Designing a minibinder against the anti-CBASS protein Acb1

How can a small protein grip a helix where greasy and polar side chains mingle, beside a loop that offers charges and backbone groups? That is the problem posed by this site on Acb1, an anti-CBASS protein from an unclassified Caudoviricetes phage. All structures and binding outcomes here are computed, and none has been tested by experiment.

Target, possibly a single domain: MFEPIYIQRPVTYAASLMLAQYAMNVGIKNIVYDMHVTLAYSRDPVDWDHNAFQMDPTQLTISGGSRSLNKFDGGAVVLEVESRALSDRWAQFVMAGASWDYPDYRPHITLGYDETFNPEGVKPLTAEIPFDAEIRQWLEVDYQPDTGAA

Starting binder: MDFLEDFKTLRKFIKNDDDFEEYIFDDDFLEELIELEKKSIDSGDPYVQQALSIMVQYLKLLLDGDYEGNYIDFLKWVMKQLVDYLERNER

Modelled complex:
């Protein structure tokens, strides 16, 4: 099948409780409860049968790396993370023909949408974040990423 | 420990968004959550324990008149997450 693609890792149930409680405690008003990290969104069609586009069924835990709380355009409050595993996986998708709207990969978890929230001085969550298996989905026709790269 | 019957009770509370607030302000509901939290210790499942602990904590805040943040939406979401988790893990 040769189609656009969206690939994500949702957080585990336990991580979702932890992240949502963190978001409540720091005062984010409109919390996003289906938290995940995006690995690919390709507007260019890709071969879903290519080995790169077979989903990893195993959990991935981010245990270290820098963390920062940031607000992207449109009021998206995000926890930015650093992970060689996420970045290497993103690069595998791009090398296999996936497009990406920006020159760089900035892995992050959208915590909520709050135009009034100020992330400056707010300590980012540094606990381990386990993610569940990769999920591939149809890319929605009007998909817009939550990024500050505009 | 068998949470199936307790799961059915929790599902009743989240069946309709309009009814949720009527159920959480019932005097008996907090006591039922505290009892479920106690029972969850025997389950050995840290997720169930964590979810119930969060529900008890935030319901107490809400009942004490603390209206900062959207505790009702958060409580509803935590309950839905626990129900979904229990449904997936009751096989």
């Amino acid at each position: 099948m040769f189609e656009p693609i969206y690939i994500q890792r949702p957080v585990t149930y336990a991580a979702s409780l932890m992240l949502a409680q963190y978001a409540m405690n720091v005062g984010i008003k409109n919390i996003v409860y289906d938290m995940h990290v995006t690995l690919a969104y390709s507007r260019d069609p890709v071969d879903w049968d290519h080995n790169a586009f077979q989903m990893d069924p195993t959990q991935l835990t981010i245990s270290g790396g820098s963390r920062s709380l940031n607000k992207f355009d449109g009021g998206a409050v995000v926890l930015e993370v650093e992970s060689r595993a996420l970045s290497d996986r993103w690069a595998q998708f791009v090398m296999a023909g996936a497009s990406w709207d920006y020159p760089d990969y900035r892995p992050h978890i959208t915590l909520g949408y709050d135009e009034t929230f100020n992330p400056e001085g707010v300590k980012p969550l540094t606990a381990e974040i386990p993610f569940d298996a990769e999920i591939r989905q149809w890319l929605e026709v009007d998909y817009q990423p939550d990024t500050g790269a505009a | 420990m068998d949470f199936l019957e307790d799961f059915k009770t929790l599902r009743k509370f989240i069946k309709n968004d309009d009814d949720f607030e009527e159920y959480i302000f019932d005097d008996d509901f907090l006591e039922e959550l505290i009892e479920l939290e106690k029972k969850s210790i025997d389950s050995g499942d840290p997720y169930v324990q964590q979810a119930l602990s969060i529900m008890v904590q935030y319901l107490k805040l809400l009942l004490d008149g603390d209206y900062e943040g959207n505790y009702i939406d958060f409580l509803k979401w935590v309950m839905k997450q626990l129900v979904d988790y229990l449904e997936r893990n009751e096989r």

The binder's fourth and fifth helices face the site, which runs from target Tyr13 to Met35. Substitutions are always in the binder, and each mutant is made from and compared with the incumbent, the best design so far.

What does Q50H+Y58F+G69E+D73F do? Binder Gln50 touches target Leu17, Tyr58 hydrogen-bonds to target Asn25, Asp73 grazes target Tyr33, and loop residue Gly69 has no steady partner.

Prediction: The calculation strongly disfavors the set and finds no reliable binding pose. Phenylalanine cannot make the tyrosine's hydrogen bond, but no single substitution can be blamed.

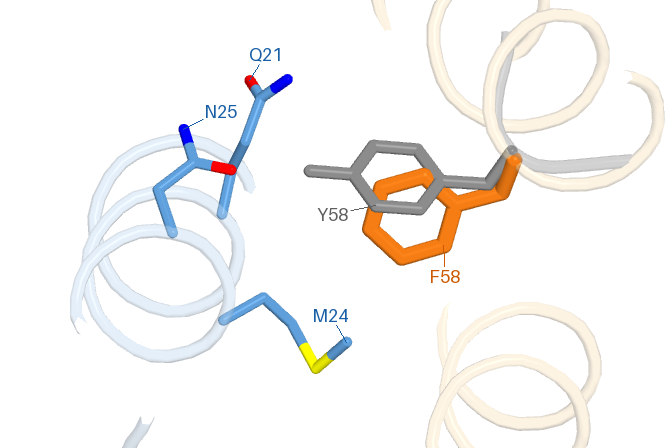
Y58F overlaid near target Gln21, Met24 and Asn25, with the old side chain gray, the new one orange and target residues blue. Dashes in these pictures mark polar contacts in a single prediction; the description keeps to bonds found in a majority of the models.

What about D73Q alone, replacing the fifth-helix aspartate that grazes target Tyr33?

Prediction: It is expected to help, and becomes the incumbent. Gln73 only brushes target Lys29, Asn30 and Ile31, but binder Trp77 gains contact with target Ile31 and a hydrogen bond to the Val32 backbone. Binder Tyr58 loses its bond to target Asn25. A neutral amide probably lets this helix settle closer to the target loop.

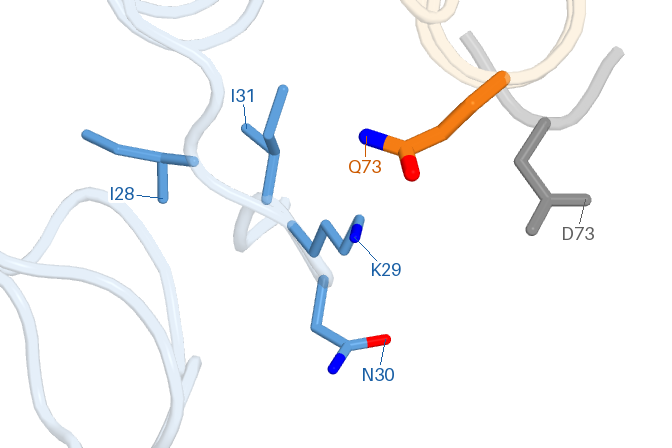
D73Q beside target Ile28, Lys29, Asn30 and Ile31.

In the fourth helix, Ile54 now rests on target Leu17. How does I54F fare?

Prediction: The modelled interaction gets stronger, and Phe54 is kept. Its ring reaches both Leu17 and Gln21 of the target, plausibly covering more of the helix face. Binder Gln73 also gains a hydrogen bond to the backbone of target Ile28.

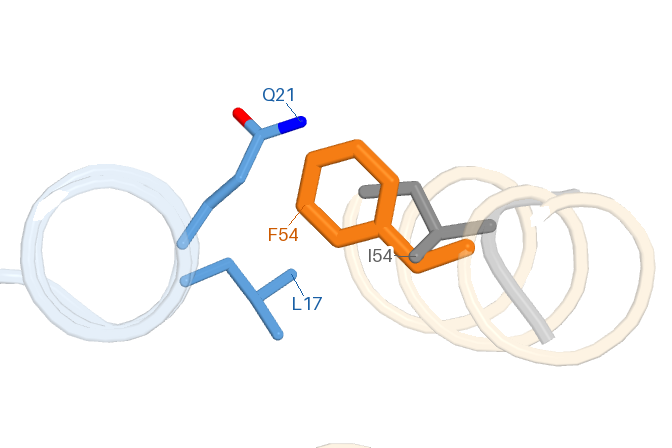
I54F with target Leu17 and Gln21.

Arg11, in the first helix, has no lasting contact with the target. What follows from R11L?

Prediction: It is predicted to impair binding greatly. Leu11 makes no steady contact either, yet the binder adopts a different pose. The contacts do not explain why.

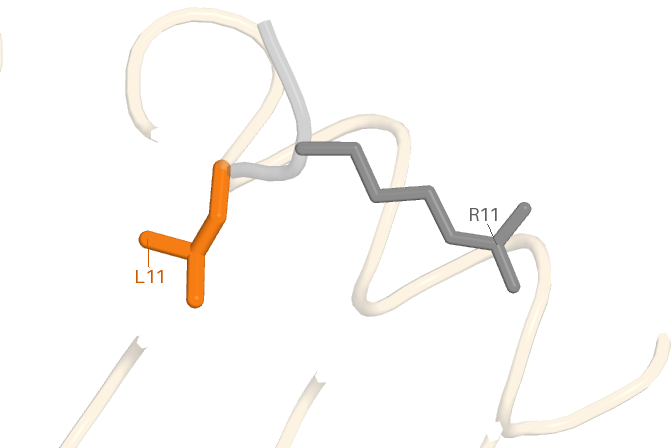
R11L in an overlay, with no target residue near enough to draw.

Phe74, in the fifth helix, lies against target Ala20, Gln21 and Met24. What is the effect of F74S?

Prediction: The complex is predicted to be severely destabilized, and no dependable pose emerges. A small polar serine presumably leaves bare the nonpolar patch that the ring covers.

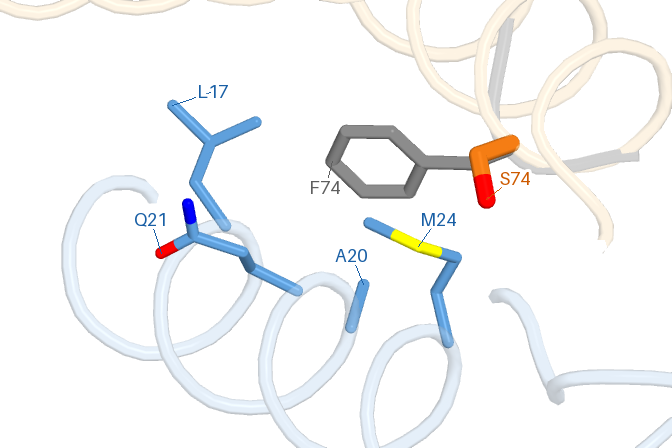
F74S overlaid near target Leu17, Ala20, Gln21 and Met24.

And F74W, which replaces the same ring over target Ala20, Gln21 and Met24 with a larger one?

Prediction: This is expected to hurt. Trp74 meets target Leu17, Ala20, Ile31 and Tyr33 and hydrogen-bonds to the Val32 backbone, but the pose shifts, and binder Tyr47, Gln50 and Ala51 all leave target Leu17. The indole seems too large to fit without displacing its neighbors.

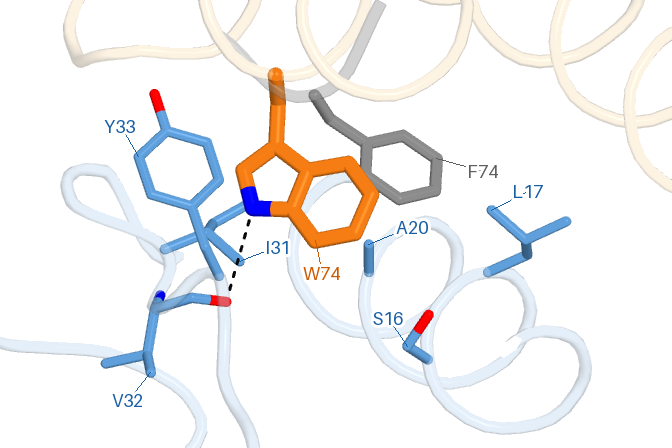
F74W in an overlay with target Ser16, Leu17, Ala20, Ile31, Val32 and Tyr33.

Gln81, in the fifth helix, touches target Tyr33 and hydrogen-bonds to its backbone. What does Q81V do?

Prediction: Modelled binding is about unchanged, and the incumbent stays. Val81 lacks the hydrogen bond and only skims Tyr33, suggesting that the glutamine's bond adds little overall.

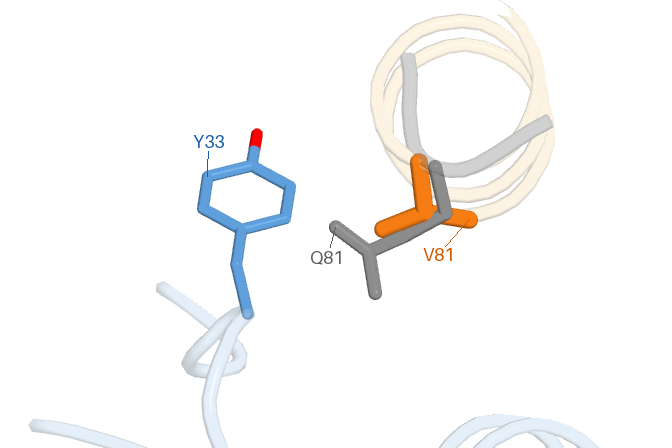
Q81V beside target Tyr33.

What if that substitution is part of Y47I+K80Y+Q81V+Y85W? Binder Tyr47 touches target Tyr13 and Leu17, Lys80 and Gln81 meet target Tyr33, and Tyr85 rests on target Tyr13.

Prediction: The calculation finds little difference, so nothing is carried forward. Ile47, Val81 and Trp85 all contact target Tyr13, and Tyr80 keeps to target Tyr33, while binder positions 47, 51 and 78 lose target Leu17. Gains and losses may cancel.

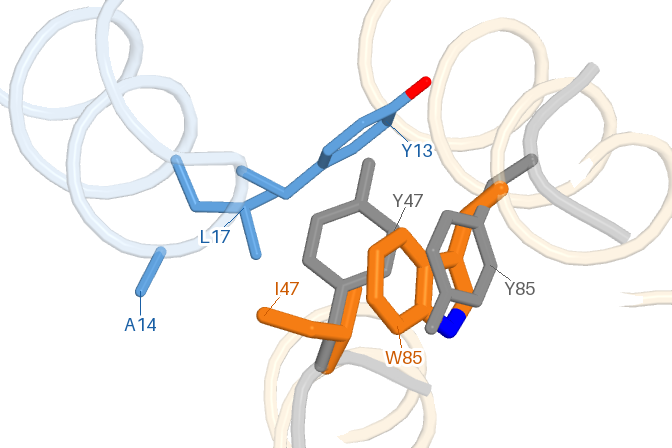
Y47I and Y85W with target Tyr13, Ala14 and Leu17.

How does Y85V alone fare, given that this fifth-helix tyrosine leans on target Tyr13?

Prediction: The modelled interaction weakens. Val85 still touches Tyr13, but a short branched side chain probably covers less of that ring than an aromatic one does.

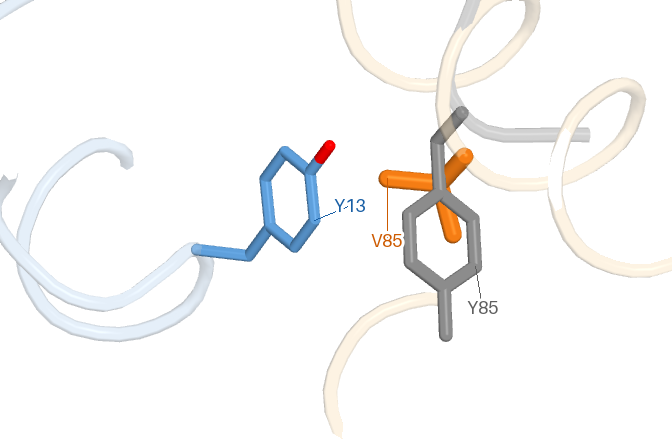
Y85V next to target Tyr13.

What comes of F54L+F74Y+Y85S+R88V? Binder Phe54 and Phe74 lie along the target helix from Leu17 to Met24, while Tyr85 touches target Tyr13 and Arg88 hydrogen-bonds to it.

Prediction: Binding is predicted to suffer badly, and the pose changes. Leu54 stays on the target helix, Tyr74 trades target Gln21 and Met24 for Tyr33, and Ser85 and Val88 have no steady partners. Releasing Tyr13 may contribute, though the effects cannot be separated.

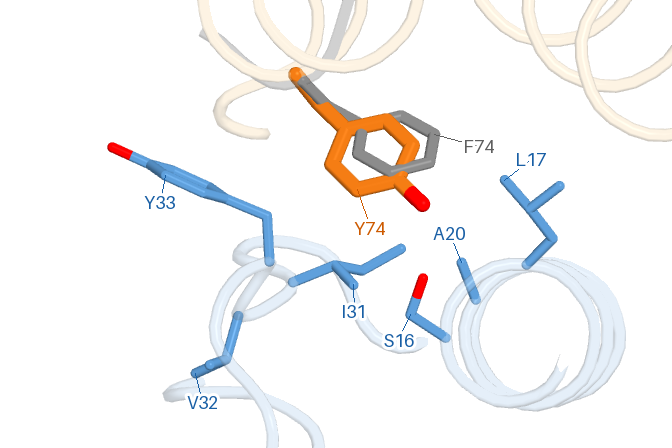
F74Y in an overlay with target Ser16, Leu17, Ala20, Ile31, Val32 and Tyr33.

Tyr47, in the fourth helix, spans target Tyr13 and Leu17. What happens with Y47Q?

Prediction: The calculation heavily disfavors it. Gln47 touches target Tyr13 and Ala14, binder Ala51 leaves target Leu17, and binder Arg88 loses its bond to target Tyr13. Yet the mutant containing Ile47 gives up similar Leu17 contacts and holds level, so the contacts do not fully explain this result.

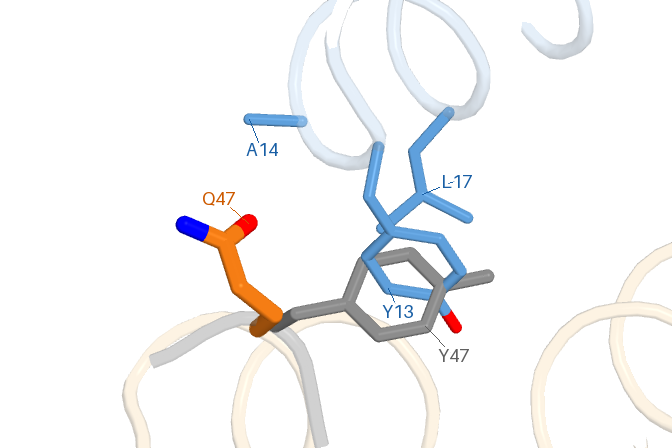
Y47Q with target Tyr13, Ala14 and Leu17.

What does Y71E+Q73L+F74S+Y85G do to the fifth helix's hold? Binder Tyr71 and Phe74 share target Met24, Gln73 hydrogen-bonds to the backbone of target Ile28 and Asn30, and Tyr85 touches target Tyr13.

Prediction: The modelled interaction gets far weaker, with no convincing pose. F74S does as much alone, so the other substitutions cannot be judged.

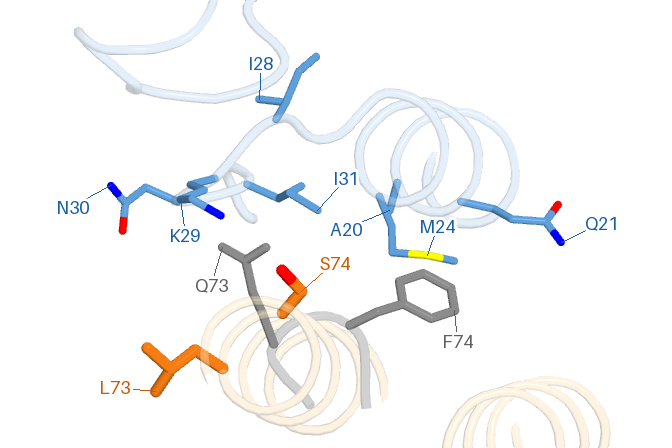
F74S and Q73L overlaid near target Ala20, Gln21, Met24 and Ile28 through Ile31.

Val78, in the fifth helix, sits against target Leu17. How does V78E fare?

Prediction: It is expected to hurt greatly, and the binder cannot be placed with confidence. Glutamate probably fits this snug nonpolar spot poorly, and stripping water from its charge would be costly.

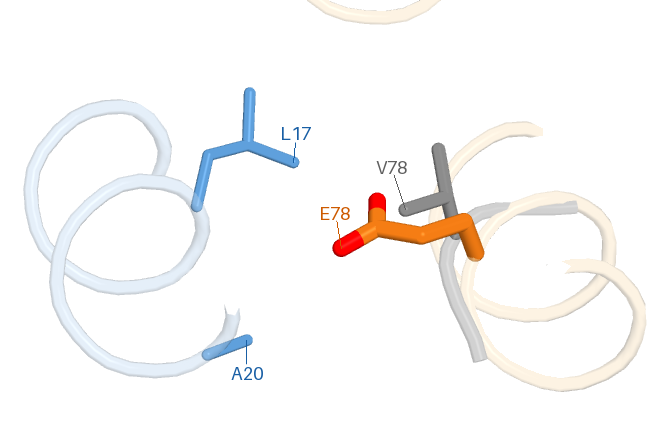
V78E overlaid near target Leu17 and Ala20.

What about Y71D+F74Y+Y85V+R88K? Binder Tyr71 touches target Met24, Phe74 covers target Ala20, Gln21 and Met24, and Tyr85 and Arg88 engage target Tyr13.

Prediction: The set is predicted to destabilize the complex sharply, leaving no trustworthy pose. Y85V is unfavorable alone, and an acid and a hydroxyl near target Met24 may add to the cost.

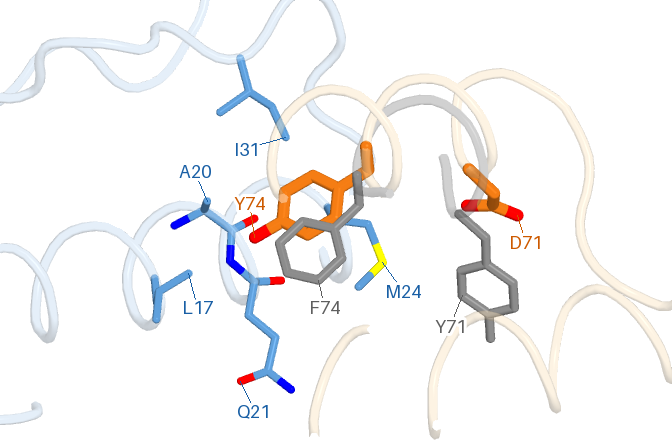
F74Y and Y71D overlaid near target Leu17, Ala20, Gln21, Met24 and Ile31.

What follows from Y47N+Q50L+N70L+Q81K? Binder Tyr47 touches target Tyr13 and Leu17, and Gln50 also touches Leu17. Binder Asn70 and Gln81 contact target Met24 and Tyr33, respectively, and hydrogen-bond to their backbones.

Prediction: The set is predicted to improve binding and becomes the incumbent. Asn47 keeps target Tyr13, Leu50 covers target Ala14 and Leu17, and Leu70 moves to target Gly27 and Lys29. Lys81 touches both target tyrosines, retains the bond to the Tyr33 backbone and forms a salt bridge with target Asp34. Binder Arg88 loses its bond to target Tyr13. Nonpolar coverage and charge pairing plausibly help, but no substitution earns the credit alone.

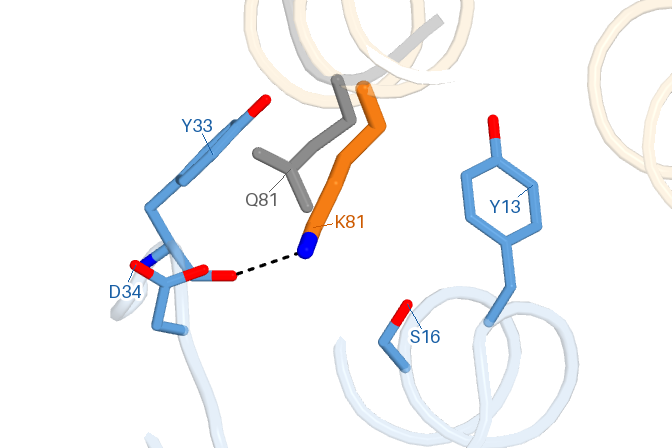
Q81K among target Tyr13, Ser16, Tyr33 and Asp34.

Tyr58, in the fourth helix, now lies on target Gln21 and Met24 and hydrogen-bonds to Gln21. What does Y58Q do?

Prediction: Modelled binding becomes much weaker. Gln58 makes only glancing contact with either residue. A flexible amide apparently cannot replace the broad ring and the hydroxyl at its tip.

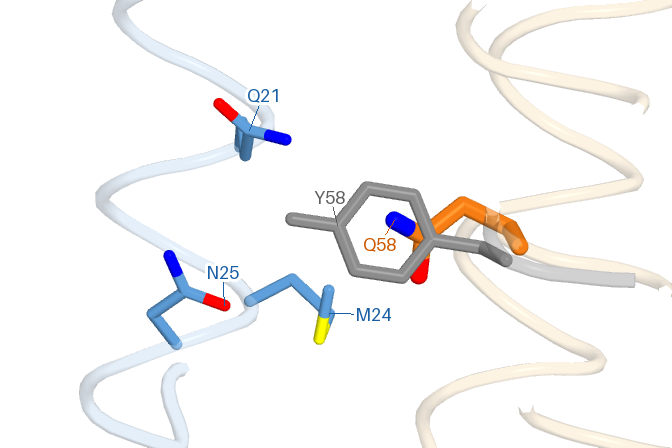
Y58Q with target Gln21, Met24 and Asn25.

Lys80, in the fifth helix, rests on target Tyr33 and hydrogen-bonds to it through its own backbone. What is the effect of K80M?

Prediction: The calculation has no clear preference, and Lys80 stays. Met80 keeps both interactions, suggesting that the charge matters little here.

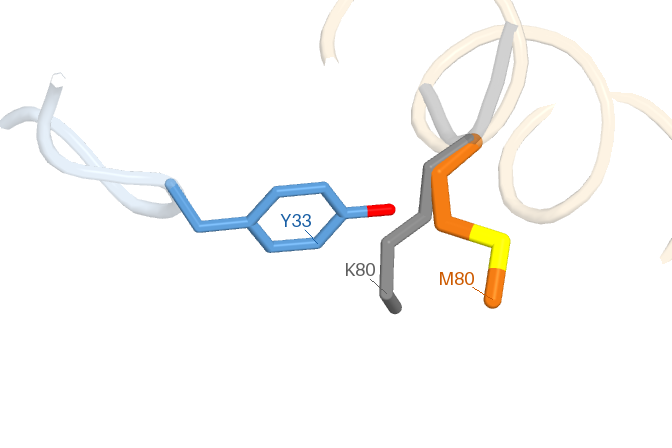
K80M beside target Tyr33.

How does V78W fare, replacing the valine against target Leu17 with a large ring?

Prediction: It is predicted to impair binding severely. Trp78 reaches target Leu17 and Met24, but binder Leu50, Phe54 and Tyr58 lose contact with target Ala14, Leu17 and Gln21, respectively. The extra bulk probably wedges the fourth helix away.

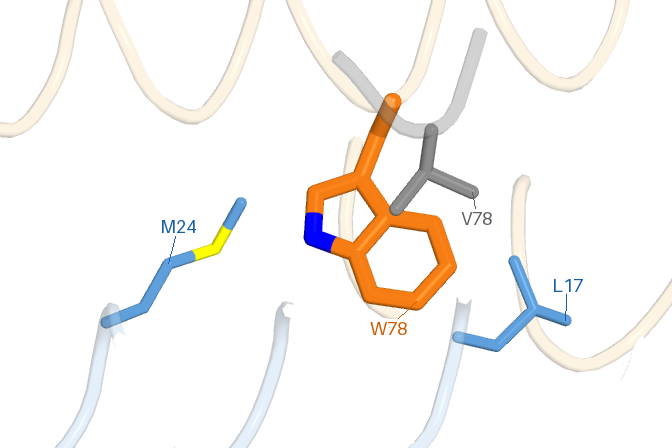
V78W with target Leu17 and Met24.

The best design carries Y47N+Q50L+I54F+N70L+D73Q+Q81K. It is predicted to bind far better than the starting design, with a confidently modelled interface.

Final binder: MDFLEDFKTLRKFIKNDDDFEEYIFDDDFLEELIELEKKSIDSGDPNVQLALSFMVQYLKLLLDGDYEGLYIQFLKWVMKKLVDYLERNER

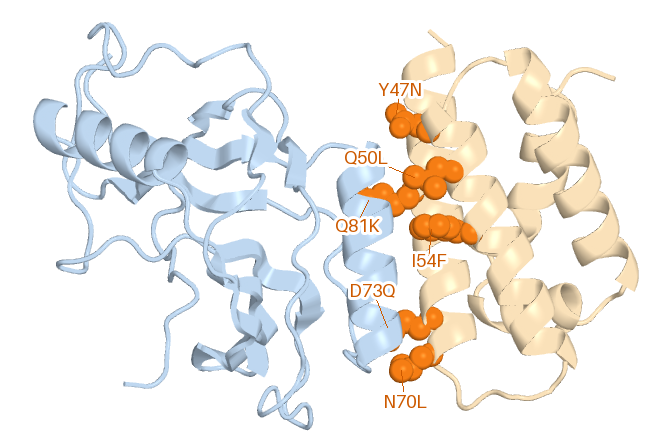
The final complex, with the target pale blue, the binder pale orange and the side chains that differ from the start as orange spheres.

What, then, does this target want? The predictions favor closely fitted nonpolar coverage of its helix from Leu17 to Met24: phenylalanine at binder positions 54 and 74, tyrosine at 58 and compact valine at 78. Along the target loop they favor neutral Gln73 bonding to the backbone, with Trp77, never varied, linking helix and loop. An aromatic residue at binder position 85 suits target Tyr13. Binder Asn47, Leu50, Leu70 and Lys81, the last paired with target Asp34, are favored as a group, while position 80 tolerates methionine.

The predictions argue against serine or tryptophan at binder position 74, charge or bulk at 78, valine at 85, and glutamine at 58 or, as a lone substitution, at 47. They also favor keeping binder Arg11, although it lies outside the interface.